# Swapping residues in a minibinder against an ester cyclase

The target was an ester cyclase from Actinomycetes, possibly a single domain of the protein. Its binding site lay mostly on β-strands and mixed hydrophobic with charged side chains.

Target sequence: MGASDLSDRYRTYISRCNARRFDELREFVAPDVVASETAEGIDNYIAGIEAVVTGFADYRWDLQHLLVDGTWIAARLLGSGTHTGPFRGIAATGRAVRVQELAMYRTEGGMITRCWGDLGATLRDELVSGDGSRGRSTLRG

Starting binder, 93 residues: SAEELKEKAKENKEKIDELSEKFDEDPDEATNDLELLEEILKQLMREFKDLMARYEAAGGGDEDLEKALEYTLEGIMEAMKLLDRAEERKAAQ

Computed backbone of the complex, before any changes:
């Protein structure tokens, strides 16, 4: 799988997330995937993504930077949404969020087998740290 | 300054390249460094986010910040590869 093909596959994967076509992620992610924020396996991996859109029904992944090096992917995404549902123990606050997500992946045969991502932790930190100020921007360092 | 941030990112990438060379020479030594590799990866991820925030605050066209981001991302990718190799080697013991 060439770097340009893997780049196209990753862009399609993000498109499927935005379209909420989560069953189709099985075309991009290995059954035995290991991820930093979820229990092992594709079902848990997908459930982690579903949890984001449960908490933020309008959540959108906006891919900003993509580096492909052999079978490795590093991606930076801007995520935005409104906290309208429960997320990691936090009841809906109605707050708008805009966060940076950094995710790194290893692939085998074009399939994601490992993911080091920080989205869940980033969103929870934003909700906890921002309770004294509504409308806080998360794109600041 | 953006130039200082670029030079710092380049130095960090060079340190990662040096760790990669050490791993190639003595892979068992790298398995002793798993905790260090995890901390380096976490630090690089935080630095990448900070650099991106600065890049966007500067209007998204600063070439020194672009290079800083590129060096840092390349360092992240290499650190991830080293961590994976070290974990595989430890599991094989």
């Amino acid at each position: 799988m060439g770097a340009s093909d893997l780049s196209d596959r990753y862009r399609t994967y993000i498109s499927r997330c935005n379209a909420r076509r989560f069953d189709e992620l099985r075309e991009f992610v290995a059954p035995d995937v290991v991820a930093s924020e979820t229990a092992e396996g594709i079902d848990n991996y997908i459930a982690g993504i579903e949890a984001v859109v449960t908490g933020f029904a309008d959540y959108r992944w906006d891919l900003q930077h993509l580096l492909v090096d052999g079978t490795w992917i590093a991606a930076r995404l801007l995520g935005s949404g409104t906290h309208t549902g429960p997320f990691r123990g936090i009841a809906a606050t109605g707050r708008a969020v805009r966060v940076q997500e950094l995710a790194m992946y290893r692939t085998e045969g074009g399939m994601i087998t490992r993911c080091w991502g920080d989205l869940g932790a980033t969103l929870r930190d934003e909700l906890v740290s921002g309770d004294g100020s509504r409308g806080r921007s998360t794109l600041r360092g | 300054s953006a130039e200082e941030l670029k030079e710092k990112a380049k130095e960090n990438k060079e340190k990662i390249d040096e760790l990669s060379e050490k791993f190639d020479e003595d892979p068992d030594e790298a398995t002793n460094d798993l905790e260090l590799l995890e901390e380096i990866l976490k630090q690089l991820m935080r630095e990448f986010k900070d650099l991106m925030a600065r890049y966007e605050a500067a209007g998204g066209g600063d070439e020194d910040l672009e290079k800083a981001l590129e060096y840092t991302l390349e360092g992240i990718m290499e650190a991830m590869k080293l961590l994976d190799r070290a974990e595989e080697r430890k599991a094989a013991q």

All structures and binding outcomes here were computed, and none came from an assay. A script chose the swaps, applying each set to the current lead, meaning the best design so far. At the outset, binder helices 2 and 3 covered target L67, W72, L102 and M104, with salt bridges nearby.

## 1. M77Y

Binder M77, in helix 3, rested against target L67, W72, I73 and A74. Under M77Y, predicted affinity went down. The variant had no reliable placement, but a tyrosine hydroxyl may have been costly to bury in this largely nonpolar patch.

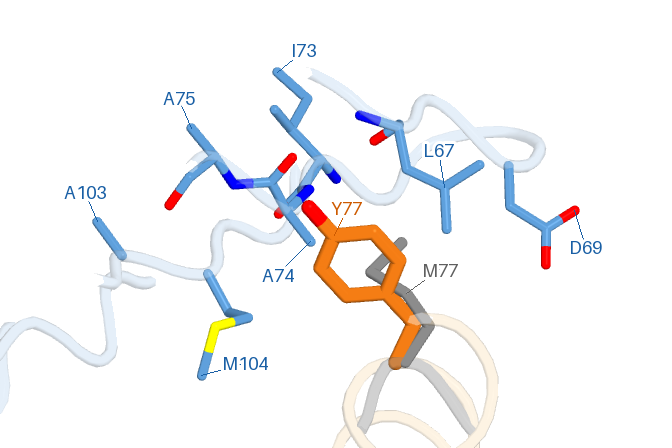
M77Y overlaid on the earlier pose, with the old side chain gray, the new one orange, and target residues including L67, I73 and A74 blue. Dashes in these pictures mark polar contacts in a single prediction; the discussion ignores those that don't recur across predictions.

## 2. M45S/M77R/K81F

Binder M45, in helix 2, touched target L102, M104 and D118. In helix 3, M77 covered the target's L67 patch, and K81 met target D69 and W72. The variant was expected to bind more weakly than the current lead. Its pose was uncertain, and losing either methionine or the D69 salt bridge could have been responsible.

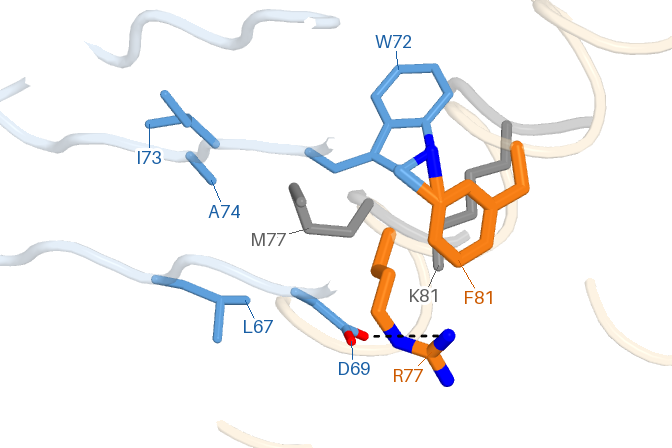
M77R and K81F beside target L67, D69 and W72.

## 3. E56Y

Binder E56, in helix 2, formed a salt bridge with target R76. The binder carrying E56Y underperformed the current lead in modelled binding. No dependable contacts emerged, though removing an acid near target arginines, with nothing to compensate, was a plausible cost.

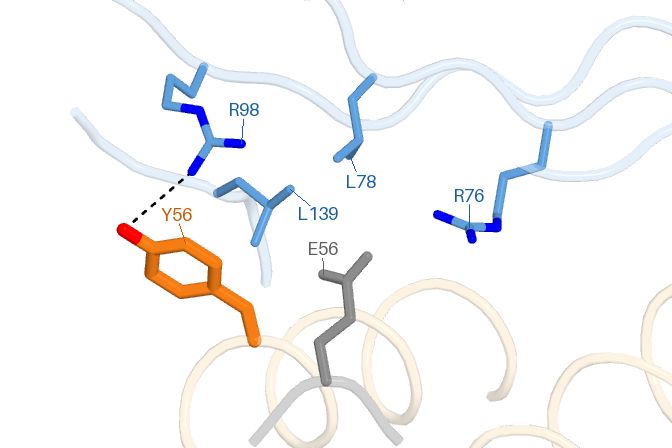
E56Y beside target R76, L78 and R98.

## 4. K22I/M52L

Binder K22, in helix 1, had no lasting target contact, while M52, in helix 2, lay against target R76 and Q100. Introducing K22I/M52L lowered predicted binding. Without a trustworthy pose, the contacts offered no explanation.

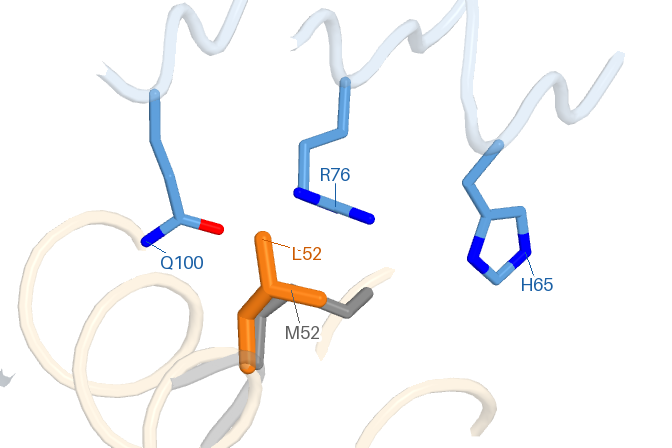
M52L overlaid on the earlier pose, near target H65, R76 and Q100.

## 5. K49N/E56Y

Binder K49, in helix 2, paired with target D118 and hydrogen-bonded to T122, with a backbone hydrogen bond to Q100. Binder E56 paired with target R76. The computed effect of these swaps was to reduce binding. The complex was unresolved, and since E56Y had already hurt alone, the share due to K49N was unknown.

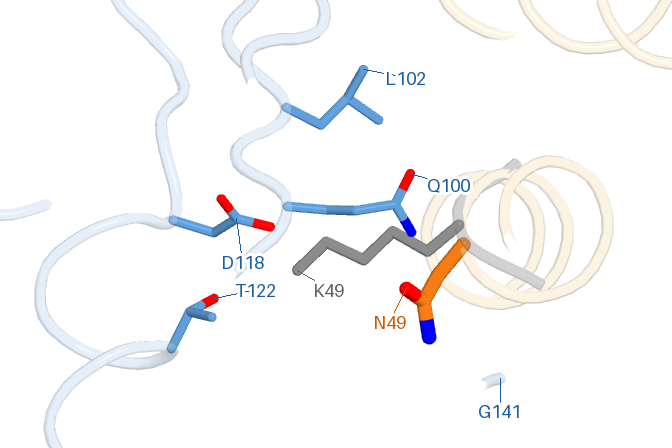
K49N overlaid on the earlier pose, near target Q100, D118 and T122.

## 6. F48S/E56K

In binder helix 2, F48 leaned on target R76 and L102, and E56 paired with that same arginine. Under F48S/E56K, predicted affinity fell. No clear pose formed, perhaps because two contacts with R76 went at once and nothing replaced them.

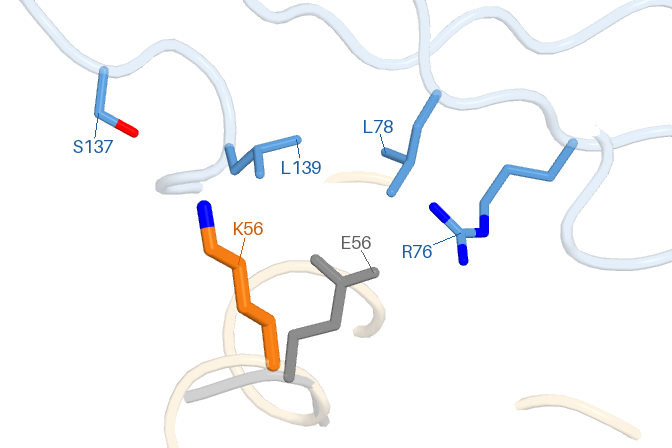
E56K overlaid on the earlier pose, near target R76 and L78.

## 7. K49D/D50E

Binder K49 engaged target Q100, D118 and T122, whereas its neighbour D50 had no regular partner. The K49D/D50E variant was predicted to bind more weakly than the current lead. Its placement was doubtful, but an acid facing target D118 could have turned attraction into repulsion.

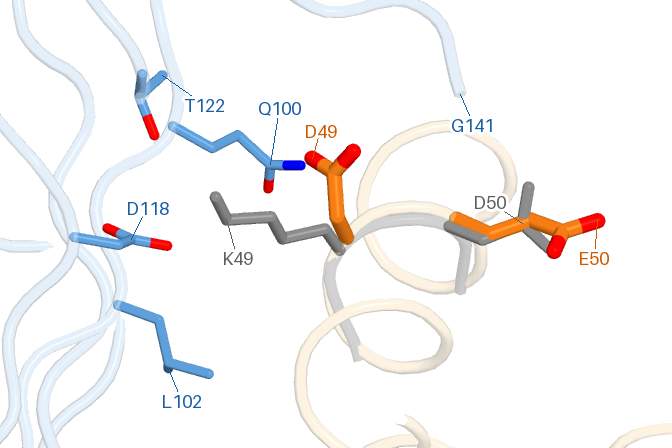
K49D/D50E overlaid on the earlier pose, near target Q100, D118 and T122.

## 8. M80W/D84A

In binder helix 3, M80 sat among target W72, M104 and W116, while D84 touched target W72 and bridged to R106 and R114. With both swaps, the binder fell short of the current lead in predicted binding. Crowding by the indole or loss of the salt bridges might explain this, though the geometry was unsettled.

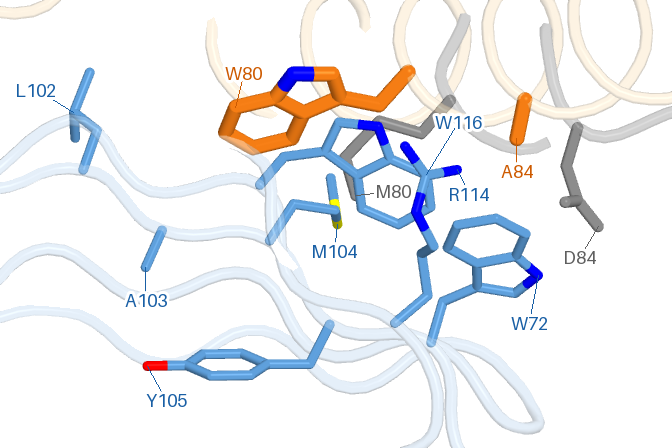
M80W/D84A beside target W72, M104, R114 and W116.

## 9. F48Y/K49R/K81E

Binder F48 contacted target R76 and L102, while binder K49 and K81 paired with target D118 and D69, respectively. Introducing the swaps lowered computed binding and left no credible pose. Charge reversal beside D69 was one possible cause, but it was not isolated.

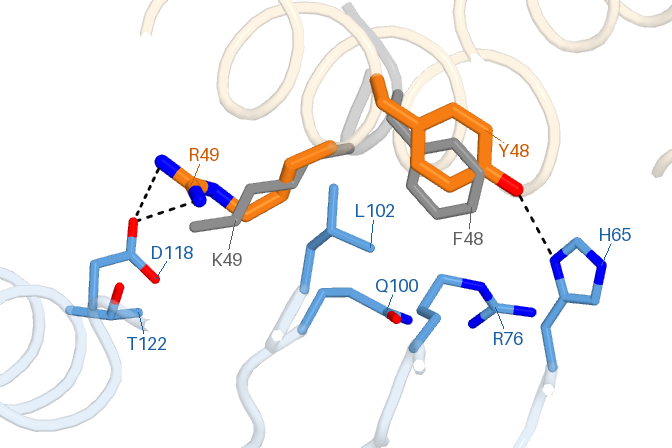
F48Y and K49R beside target R76, L102 and D118.

## 10. L41M

Binder L41, in helix 2, only grazed target M104. What L41M did was reduce predicted binding. The variant could not be placed reliably, and so marginal a contact did not explain the loss. The starting design remained the current lead.

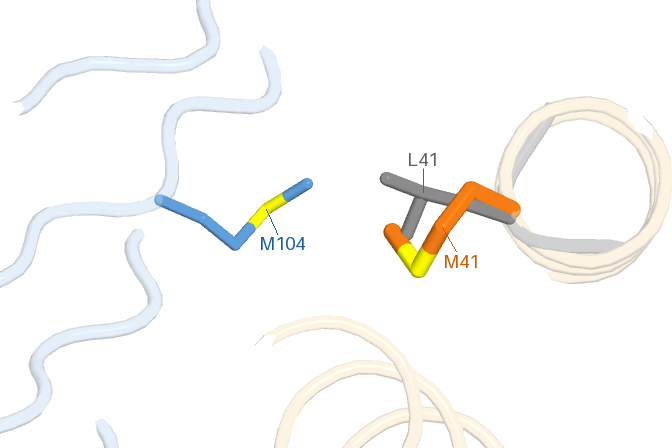
L41M overlaid on the earlier pose, near target M104.

## 11. F48S/E70L

Binder F48 lay against target R76 and L102, and E70, in helix 3, had no persistent contact. Under F48S/E70L, predicted affinity went up, and the variant became the current lead.

Binder L70 now packed against target H65, while S48 just brushed target L102. Binder Y55 also reached H65, E56 reached target L78, and M52 gained a backbone hydrogen bond to target Q100. Binder M45 lost target M104, and K49 lost target T122. The new packing around H65 probably helped, although neither swap was tested alone.

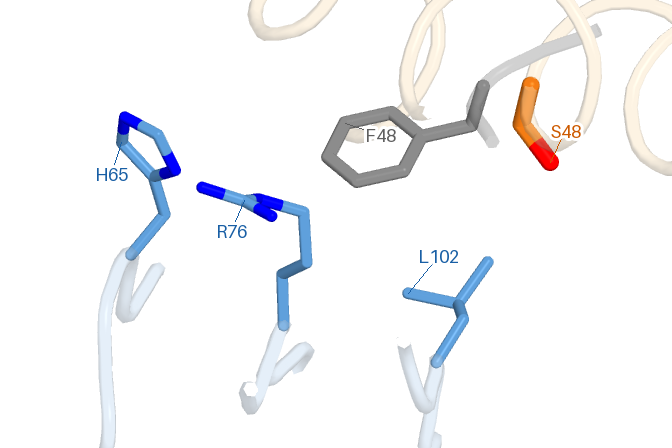
F48S beside target H65, R76 and L102.

## 12. M77A/D84K

Binder M77 covered target L67, W72 and A74, and binder D84 touched W72 and paired with target R106 and R114. The variant was expected to bind far more weakly than the current lead. It had no convincing pose. Alanine may have left a gap, while lysine would have faced two positive arginines.

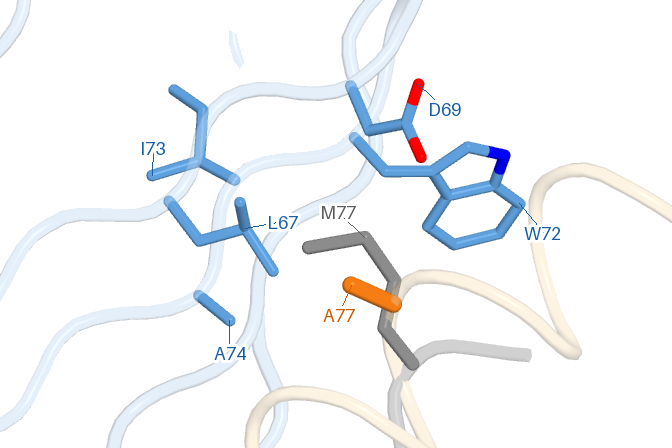
M77A beside target L67, W72 and A74.

## 13. E66Q/L73W/I76L

Along binder helix 3, E66 hydrogen-bonded to target H65, L73 touched target L67 and L102, and I76 touched target M104. The binder carrying these swaps badly underperformed the current lead in modelled binding. Its position was uncertain, but tryptophan may have been too bulky to fit against the strands.

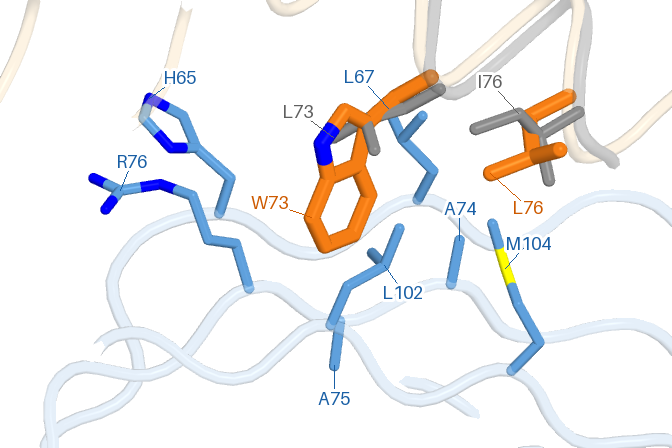
L73W and I76L overlaid on the earlier pose, near target L67, L102 and M104.

## 14. L73G/E78N/E88R

In binder helix 3, L73 met target L67 and L102, E78 sat near the like-charged target D69, and E88 paired with target R106. Introducing the swaps sharply lowered predicted binding, with no dependable pose. Glycine removes packing and tends to loosen helices, and arginine could have repelled R106. Either might have outweighed any relief near D69.

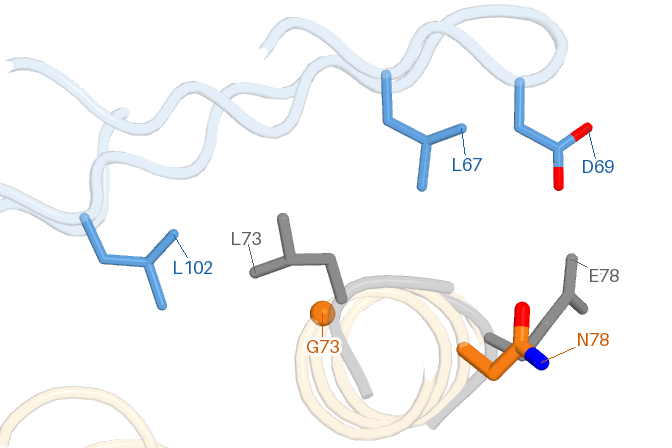
L73G and E78N beside target L67, D69 and L102.

## 15. E56K/G60E/M80K

Binder E56 bridged to target R76 and R98 and touched L78 and Q100. Binder G60, in a loop, had no stable contact, and M80 sat among target W72, M104 and W116. The computed effect was a large boost in binding, and this variant became the current lead.

Binder K56 hydrogen-bonded to the backbone of target R98, and binder E60 formed a salt bridge with that arginine. K80 kept the methionine's packing partners, presumably through its long aliphatic stem. Binder S48 gained a hydrogen bond to target Q100, M52 reached target L78, and L73 reached target H65. Binder K49 lost its D118 bridge, and M52 lost its R76 contact and backbone bond to Q100.

The double hold on R98 may explain why E56K fared better here than in variant 6, but no single swap could be credited.

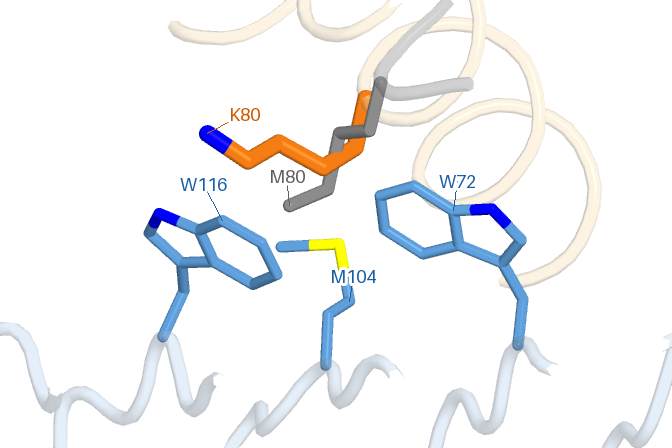
M80K beside target W72, M104 and W116.

## 16. M52N

Binder M52 now rested on target L78 and Q100. Under M52N, predicted affinity rose, and the swap was carried forward. N52 kept the Q100 contact and gave up L78. A smaller amide may have suited the glutamine neighbour, but the contacts alone did not explain the gain.

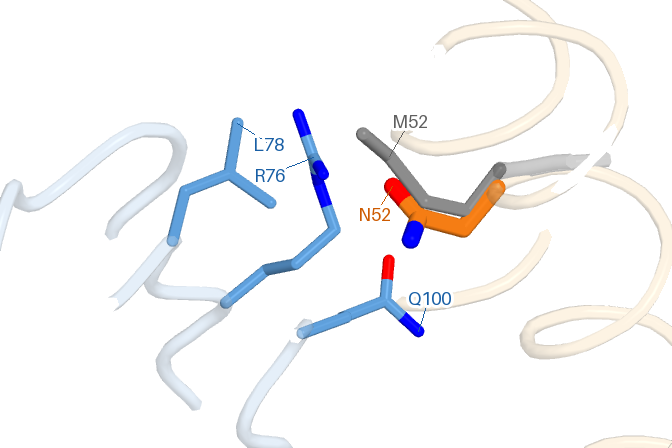
M52N beside target R76, L78 and Q100.

## 17. L41Y/M77F

Binder L41 had no consistent contact, and M77 touched target L67, D69 and A74. The variant was predicted to bind about on par with the current lead, which was retained. Binder Y41 reached target M104, while F77 kept the methionine's partners and added target W72, I73 and M104. A ring at position 77 was apparently tolerated here, but the extra contacts brought no clear benefit.

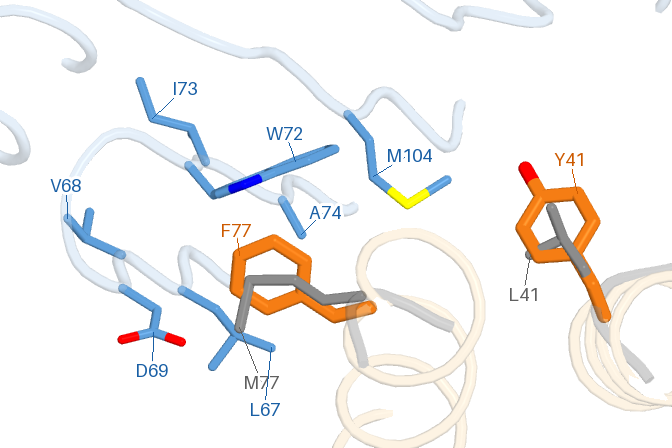
L41Y/M77F beside target L67, W72, A74 and M104.

## The resulting design and the target's preferences

The best design was variant 16, carrying F48S/M52N/E56K/G60E/E70L/M80K. Its predicted binding was far better than that of the starting design, and its interface was modelled with confidence.

Final sequence: SAEELKEKAKENKEKIDELSEKFDEDPDEATNDLELLEEILKQLMRESKDLNARYKAAGEGDEDLEKALLYTLEGIMEAKKLLDRAEERKAAQ

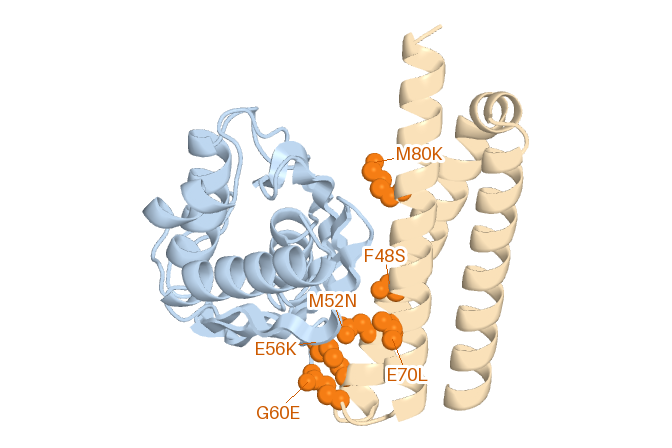
The whole final complex, with the target pale blue, the binder pale orange, and side chains that differ from the start as orange spheres.

The predictions favored a nonpolar face on binder helix 3, with L70, L73, I76 and M77 covering target H65, L67, A74 and M104. A long, flexible side chain at binder position 80 suited target W72, M104 and W116. Complementary charges flanked this face, with binder K81 opposite target D69, and binder D84 and E88 opposite target R106.

On helix 2 and the following loop, they favored binder M45 against target L102, small polar residues at 48 and 52 beside target Q100, and binder K56 together with E60 at target R98.

The predictions argued against M77Y, E56Y and L41M as single swaps in the starting design. They also disfavored combinations that put tryptophan at binder position 73 or 80, stripped the side chain from 73 or 77, or reversed the charge at 49, 81, 84 or 88, although those effects were never isolated.